Researcher: The target is acyl carrier protein from Pectobacterium.

Target sequence: MRNVKEILEEILECNIYDELSKDNCDNWDSINHVNIILSLQSEYNIKIEHHHIDKLLSYKSICEYIKNNTNIDFL

Starting minibinder sequence: SPNYSEEELREIGREMAALAREKLREAEETGEKTRLLVFMEVVQKILKARGGPNQEQAAKAIRYFAKALN

Here is the predicted structure of the unmutated complex.
């Protein structure tokens, strides 16, 4: 099972650091954002509701979401 | 999950692009949905209509969707 950092590295093809977000990553466009969300759902076998998707705009917010909404502990 | 050919995945991508253009125009006029949510809705709707998502095939269809938008 890949962790969040590995999923983002594979899709965004860049180094993932603590403050990485849609605002500071050129490769984080809307299409790659769809890929990120679908990959998280598939990897962790979860459904991410639309109202949460609007808030998953950074590496840290995604990590926090997974921590708070799953029992997965890989950190 | 269905096993789609490359030609079928290209067609799926074009369907996504066509629907996304229509939905984006509506979203811009109303201000009710972001671009990300429009794309998520389109992708999930079309993949669901054609069968459950296979991760590899979904990624290919989405790549073709991106190409068809540009």
């Amino acid at each position: 099972m890949r962790n969040v950092k590995e999923i983002l590295e594979e899709i965004l093809e860049c180094n993932i650091y603590d403050e990485l977000s849609k605002d500071n990553c050129d490769n984080w466009d809307s299409i790659n954002h769809v890929n990120i969300i679908l990959s998280l759902q598939s990897e962790y076998n979860i459904k991410i509701e639309h109202h949460h998707i609007d808030k998953l705009l950074s590496y840290k917010s995604i990590c926090e979401y997974i921590k708070n909404n799953t029992n997965i502990d890989f950190l | 999950s269905p096993n789609y050919s490359e030609e079928e995945l290209r067609e799926i991508g074009r369907e996504m692009a066509a629907l996304a253009r229509e939905k984006l125009r509506e979203a811009e006029e109303t201000g009710e949905k972001t671009r990300l949510l429009v794309f998520m809705e389109v992708v999930q709707k079309i993949l669901k209509a054609r069968g459950g998502p296979n991760q590899e095939q979904a990624a290919k269809a989405i790549r073709y969707f991106a190409k068809a938008l540009n």

Modeller: All structures here, and every gain, loss or lack of change in binding, are computed rather than measured.

Researcher: What does Leu36Val, in the binder's second helix, do?

Modeller: Predicted binding is greatly improved, and this variant becomes the reference on which further substitutions are made. Leucine lies against target His33 and Ile53, whereas valine keeps His33 and trades Ile53 for Ser30. The shorter hydrophobic side chain may let the helix settle more comfortably against the target.

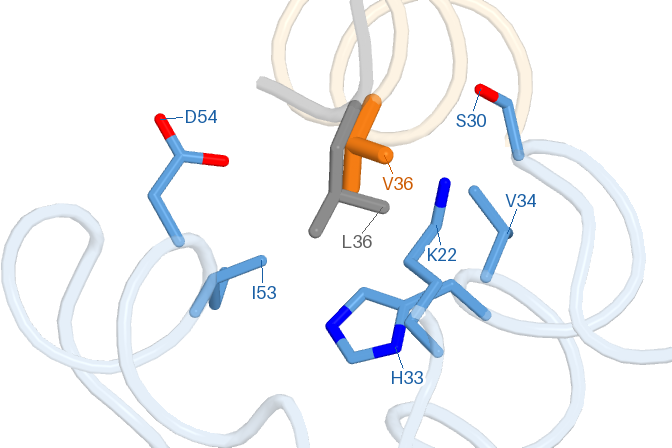
Leu36Val near target Ser30, His33 and Ile53, with the old side chain gray, the new one orange and target residues blue. Throughout, dashed lines are the polar contacts of just the one model drawn; the text counts only contacts that most of the models share.

Researcher: How does Met40Ile fare, one turn along that helix?

Modeller: It comes out far behind in the prediction, so Met40 stays. Methionine spans a hydrophobic patch of target Val34, Ile37 and Leu38. Isoleucine keeps the first two but touches Ile53 instead of Leu38, which binder Gln44 picks up. Hydrophobicity alone seems insufficient, and the flexible, unbranched methionine probably fits the patch better.

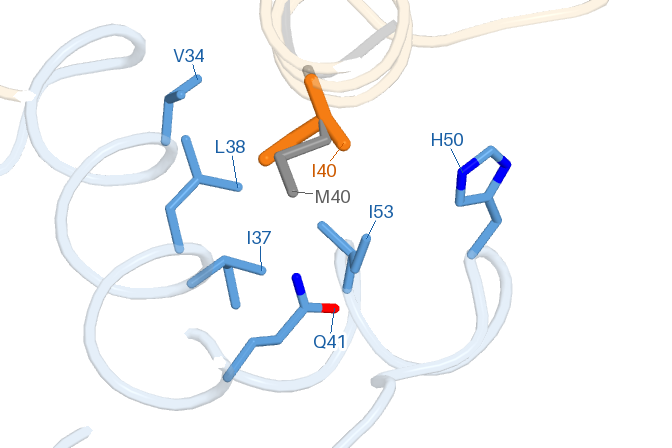
Met40Ile with target Val34, Ile37, Leu38 and Ile53.

Researcher: And Phe39Glu, next door?

Modeller: Predicted binding is much weaker, and the reference keeps Phe39. The ring rests against target Ser30 and Ile31. Glutamate still touches Ile31 and makes a hydrogen bond to Ser30, but that probably cannot repay the loss of a broad nonpolar face and the cost of drawing a charge partly out of water.

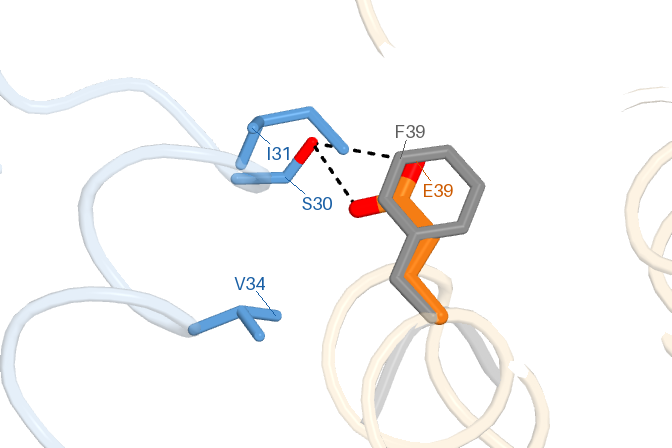
Phe39Glu beside target Ser30, Ile31 and Val34.

Researcher: What happens with Val43Met, further along the second helix?

Modeller: This variant falls far behind in the prediction and is dropped. Valine contacts target Val34, while the methionine variant cannot be placed reliably on the target. A longer side chain might crowd the site, but there are no dependable new contacts to confirm that.

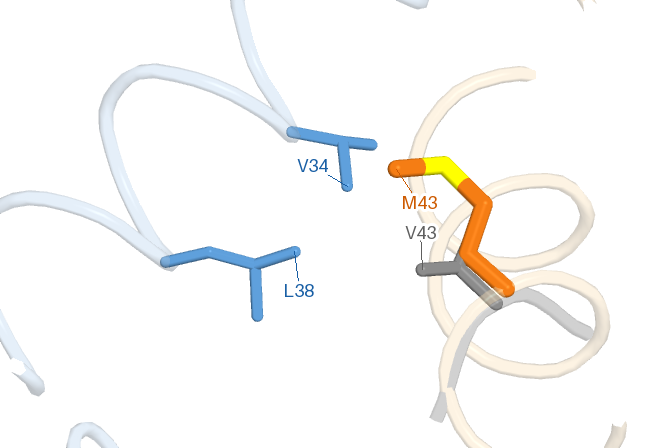
Val43Met with target Val34 and Leu38.

Researcher: What about Leu37Asn, in the same helix?

Modeller: Predicted binding is sharply reduced, so Leu37 remains. Leucine leans on target His50, Ile53 and Asp54, while asparagine makes only a hydrogen bond to Asp54. The two side chains are similar in size, which suggests that nonpolar contact is worth more here than a polar bond that water could also supply.

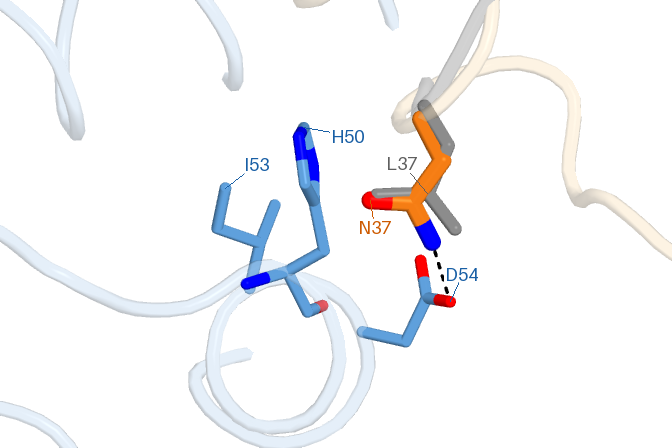
Leu37Asn near target His50, Ile53 and Asp54.

Researcher: Back at binder position 40, how does Met40Glu compare?

Modeller: The prediction puts it far behind the reference, which stands. Methionine's contacts with target Val34, Ile37 and Leu38 disappear, and glutamate touches only Ile53. A carboxylate is probably a poor partner for this greasy patch. Together with the isoleucine result, that suggests both shape and nonpolar character matter.

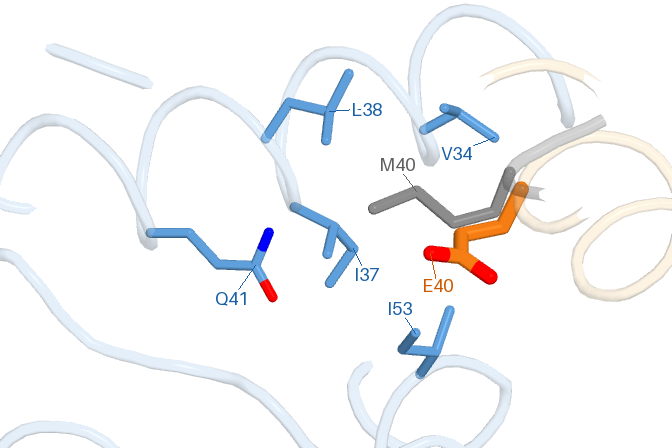
Met40Glu with target Val34, Ile37, Leu38 and Ile53.

Researcher: What does Ala66Arg do, in the binder's third helix?

Modeller: Predicted binding is much stronger, and the new reference carries both Val36 and Arg66. Alanine touches only target Ile31. Arginine preserves that contact and adds a salt bridge to target Asp29 and a hydrogen bond to Asn32. It likely suits this spot because its carbon stem can lie against a hydrophobic residue while its charged tip reaches polar neighbours.

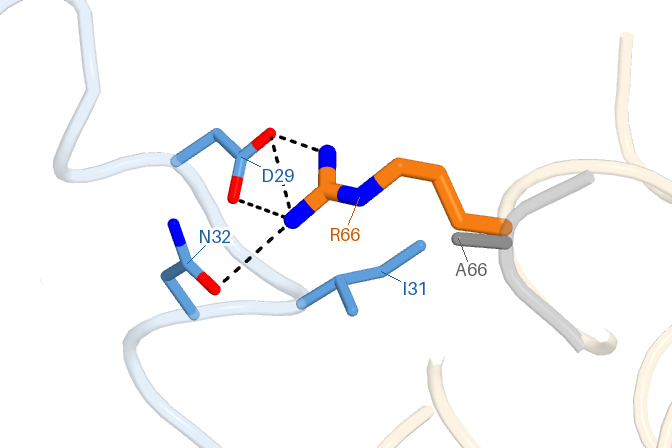
Ala66Arg beside target Asp29, Ile31 and Asn32.

Researcher: And Val36Lys, in the second helix?

Modeller: Predicted binding is reduced, so Val36 is retained. In this reference, valine touches target Ser30, His33 and Asp54. Lysine keeps the first two and forms a salt bridge with Asp54. Elsewhere, binder Val43 gains target Leu38, and binder Gln55 meets target Ser42 and hydrogen bonds to target Glu43, but binder Arg66 loses its bond to Asn32. That loss, or the cost of confining a long charged chain, may outweigh the gains, though the contacts don't settle it.

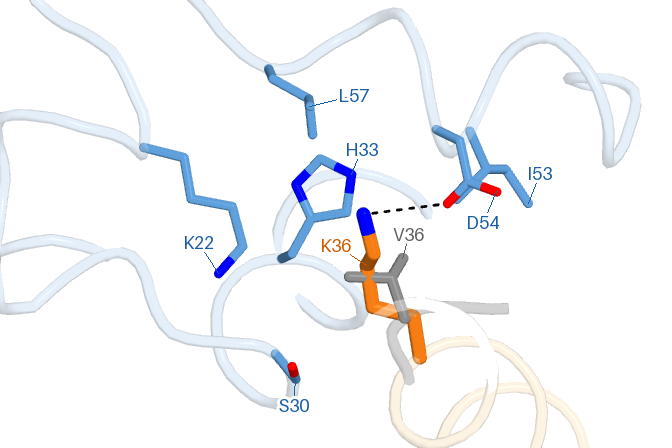
Val36Lys with target residues including Ser30, His33 and Asp54.

Researcher: How does Phe65Trp, in the third helix, turn out?

Modeller: It comes out far behind in the prediction, and Phe65 stays. Phenylalanine sits against target Ile31, but tryptophan finds no lasting contact with the target, although binder Gln55 gains one with target Ser42. The larger double ring may be unable to fit where the single ring does.

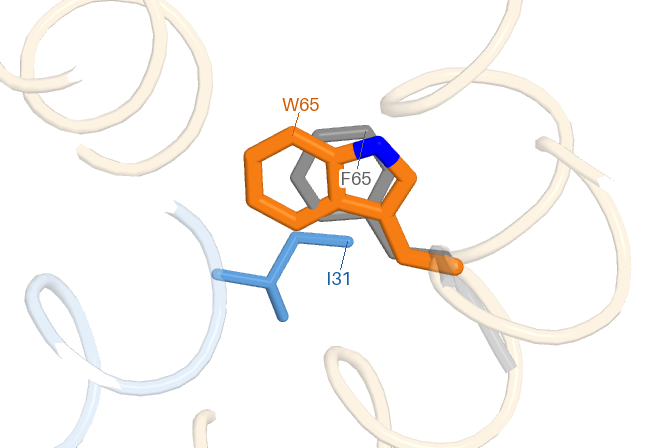
Phe65Trp next to target Ile31.

Researcher: What is the effect of Arg66Thr, beside it?

Modeller: There is a large reduction in predicted binding, so the reference keeps Arg66. Threonine still touches target Ile31 but lacks the salt bridge to Asp29 and the hydrogen bond to Asn32. Alanine also reaches only Ile31, so both comparisons point to arginine's reach and charge as its advantage.

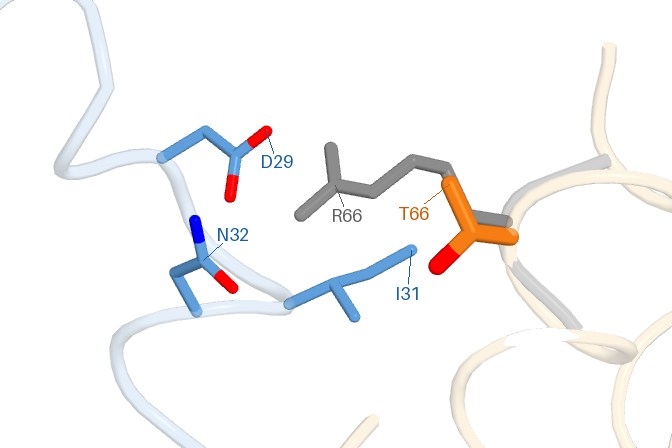
Arg66Thr with target Asp29, Ile31 and Asn32.

Researcher: And Phe65Asp?

Modeller: Predicted binding is far weaker, and the substitution is not kept. Aspartate loses the ring's contact with target Ile31 and makes no stable replacement. Binder Val43 moves from target Val34 to Leu38, binder Gln55 touches Leu38 and hydrogen bonds to target Gln41, and binder Arg66 loses its bond to Asn32. With tryptophan also behind, this position seems to need a nonpolar group of a particular size.

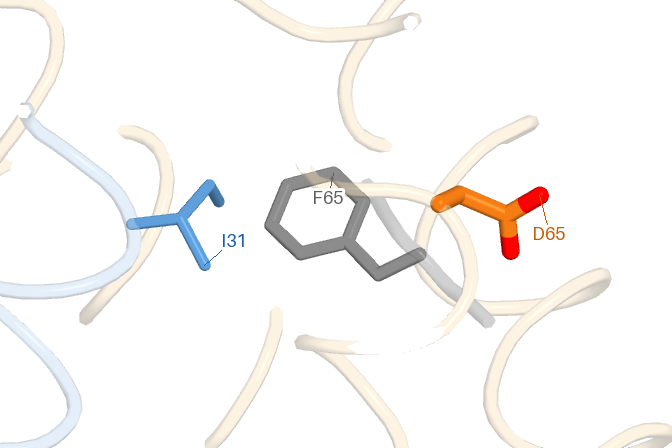
Phe65Asp next to target Ile31.

Researcher: What about Ala59Ser, earlier in the third helix?

Modeller: It comes out ahead in the prediction, so Ser59 joins Val36 and Arg66 in the reference. Alanine has no consistent target contact, while serine hydrogen bonds to target Asn35. Binder Gln55 gains target Ser42, and binder Arg66 lies against Asp29 and Asn32, though its hydrogen bond to Asn32 goes, as does a contact between binder Met40 and target Ile53. The hydroxyl plausibly helps by reaching a polar partner with little added bulk.

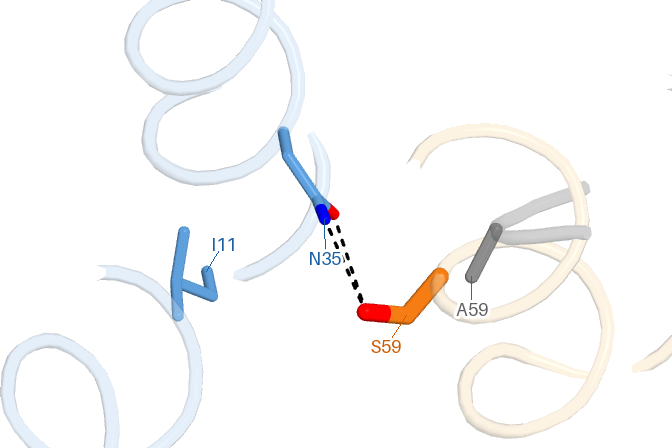
Ala59Ser with target Ile11 and Asn35.

Researcher: How does Glu32Asp fare, in the second helix?

Modeller: Predicted binding is greatly reduced, so Glu32 remains. Glutamate forms a salt bridge with target Lys22 and a hydrogen bond with target Ser30. The aspartate variant has no trustworthy placement, so its contacts are unknown. Since the charge is the same, the likely problem is a side chain one carbon too short.

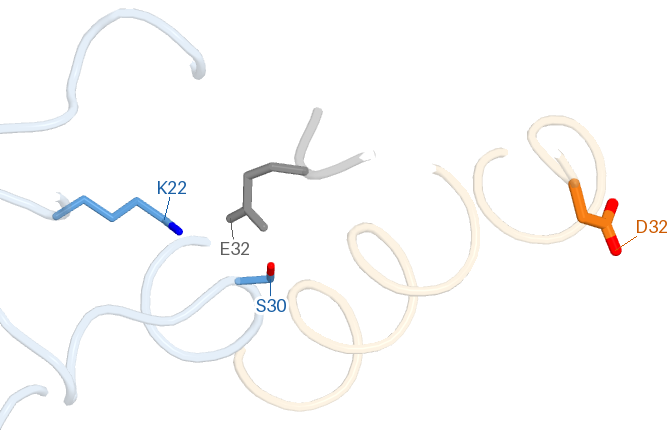
Glu32Asp near target Lys22 and Ser30, with the variant laid onto the reference's pose.

Researcher: What does Ser59Arg do, in the third helix?

Modeller: It lands far behind in the prediction, and Ser59 stays. The hydrogen bond to target Asn35 is lost, arginine finds no lasting partner, and the binder shifts on the target. Binder Arg66 no longer lies against Asp29 and Asn32, and binder Leu69 leaves target Ile31. Since alanine and serine are both accommodated, arginine is probably too bulky here.

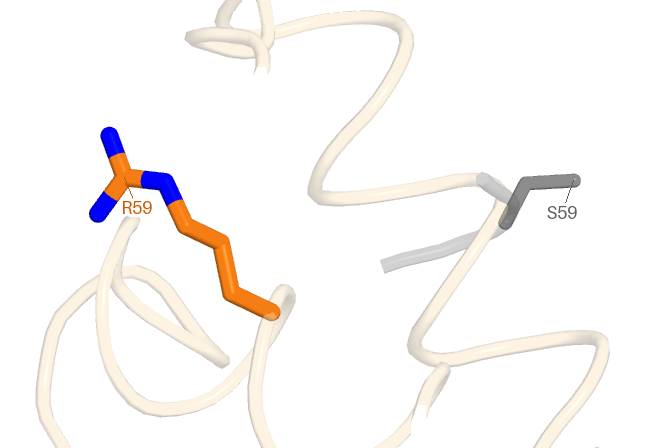
Ser59Arg with the old binder laid onto the new pose and no target residue close enough to draw.

Researcher: And Phe39Leu, in the second helix?

Modeller: Predicted binding is much weaker, so Phe39 is retained. Of the ring's target partners, leucine keeps Ser30 but loses Ile31, and binder Arg66 gives up its close fit against target Asp29 and Asn32. Leucine is nonpolar too, so the reach or flatness of the ring appears to matter.

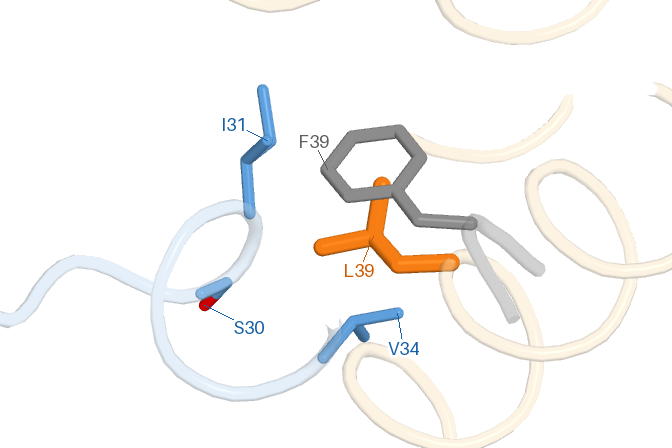
Phe39Leu beside target Ser30, Ile31 and Val34.

Researcher: How about Phe39Gln at the same position?

Modeller: The prediction places it far behind, leaving the reference as it is. The contacts with target Ser30 and Ile31 vanish, glutamine holds no others, and the binder sits differently. Charged, neutral polar and smaller aliphatic replacements all trail phenylalanine, consistent with a need for its broad aromatic surface.

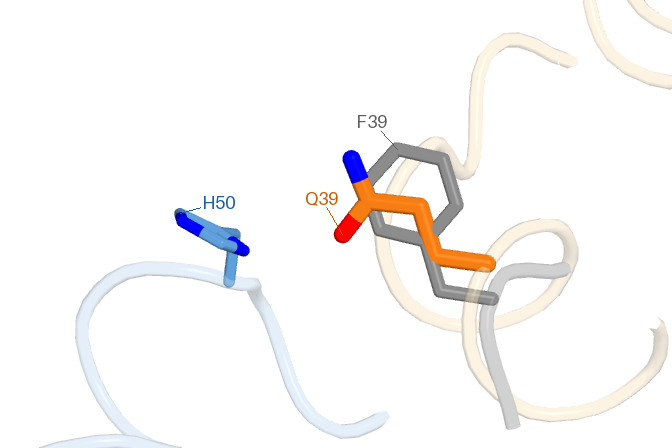
Phe39Gln with target His50, the old binder laid onto the new pose.

Researcher: Which design is best overall?

Modeller: The one combining Leu36Val, Ala59Ser and Ala66Arg. Its predicted binding is much stronger than that of the start, and its interface is modelled with confidence.

Final sequence: SPNYSEEELREIGREMAALAREKLREAEETGEKTRVLVFMEVVQKILKARGGPNQEQASKAIRYFRKALN

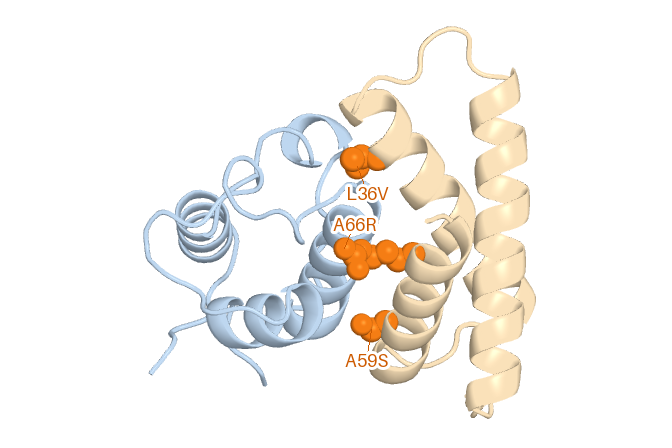
The whole final complex, with the target pale blue, the binder pale orange and side chains that differ from the start as orange spheres.

Researcher: What does this target want from a binder?

Modeller: The predictions favor a closely fitted nonpolar core presented by two helices. Binder Phe39 and Phe65 gather around target Ile31, joined by Leu69. The flexible Met40 covers target Val34, Ile37 and Leu38, with a compact Val43 alongside. A small hydrophobic Val36 suits target Ser30 and His33, and binder Leu37 rests on target His50.

Around that core, they favor polar side chains of suitable length: binder Glu32 for target Lys22 and Ser30, Arg66 for target Asp29, and a small Ser59 for target Asn35. Binder Lys33 also pairs with target Asp54, and binder Gln55 with target Ser39, though no variant tests those positions.

The predictions argue against polar or charged replacements in the core, even ones that gain a hydrogen bond or salt bridge. They also disfavor extra bulk at binder positions 43, 59 and 65, shorter side chains at 32 and 66, and treating hydrophobic residues as interchangeable at 39 and 40.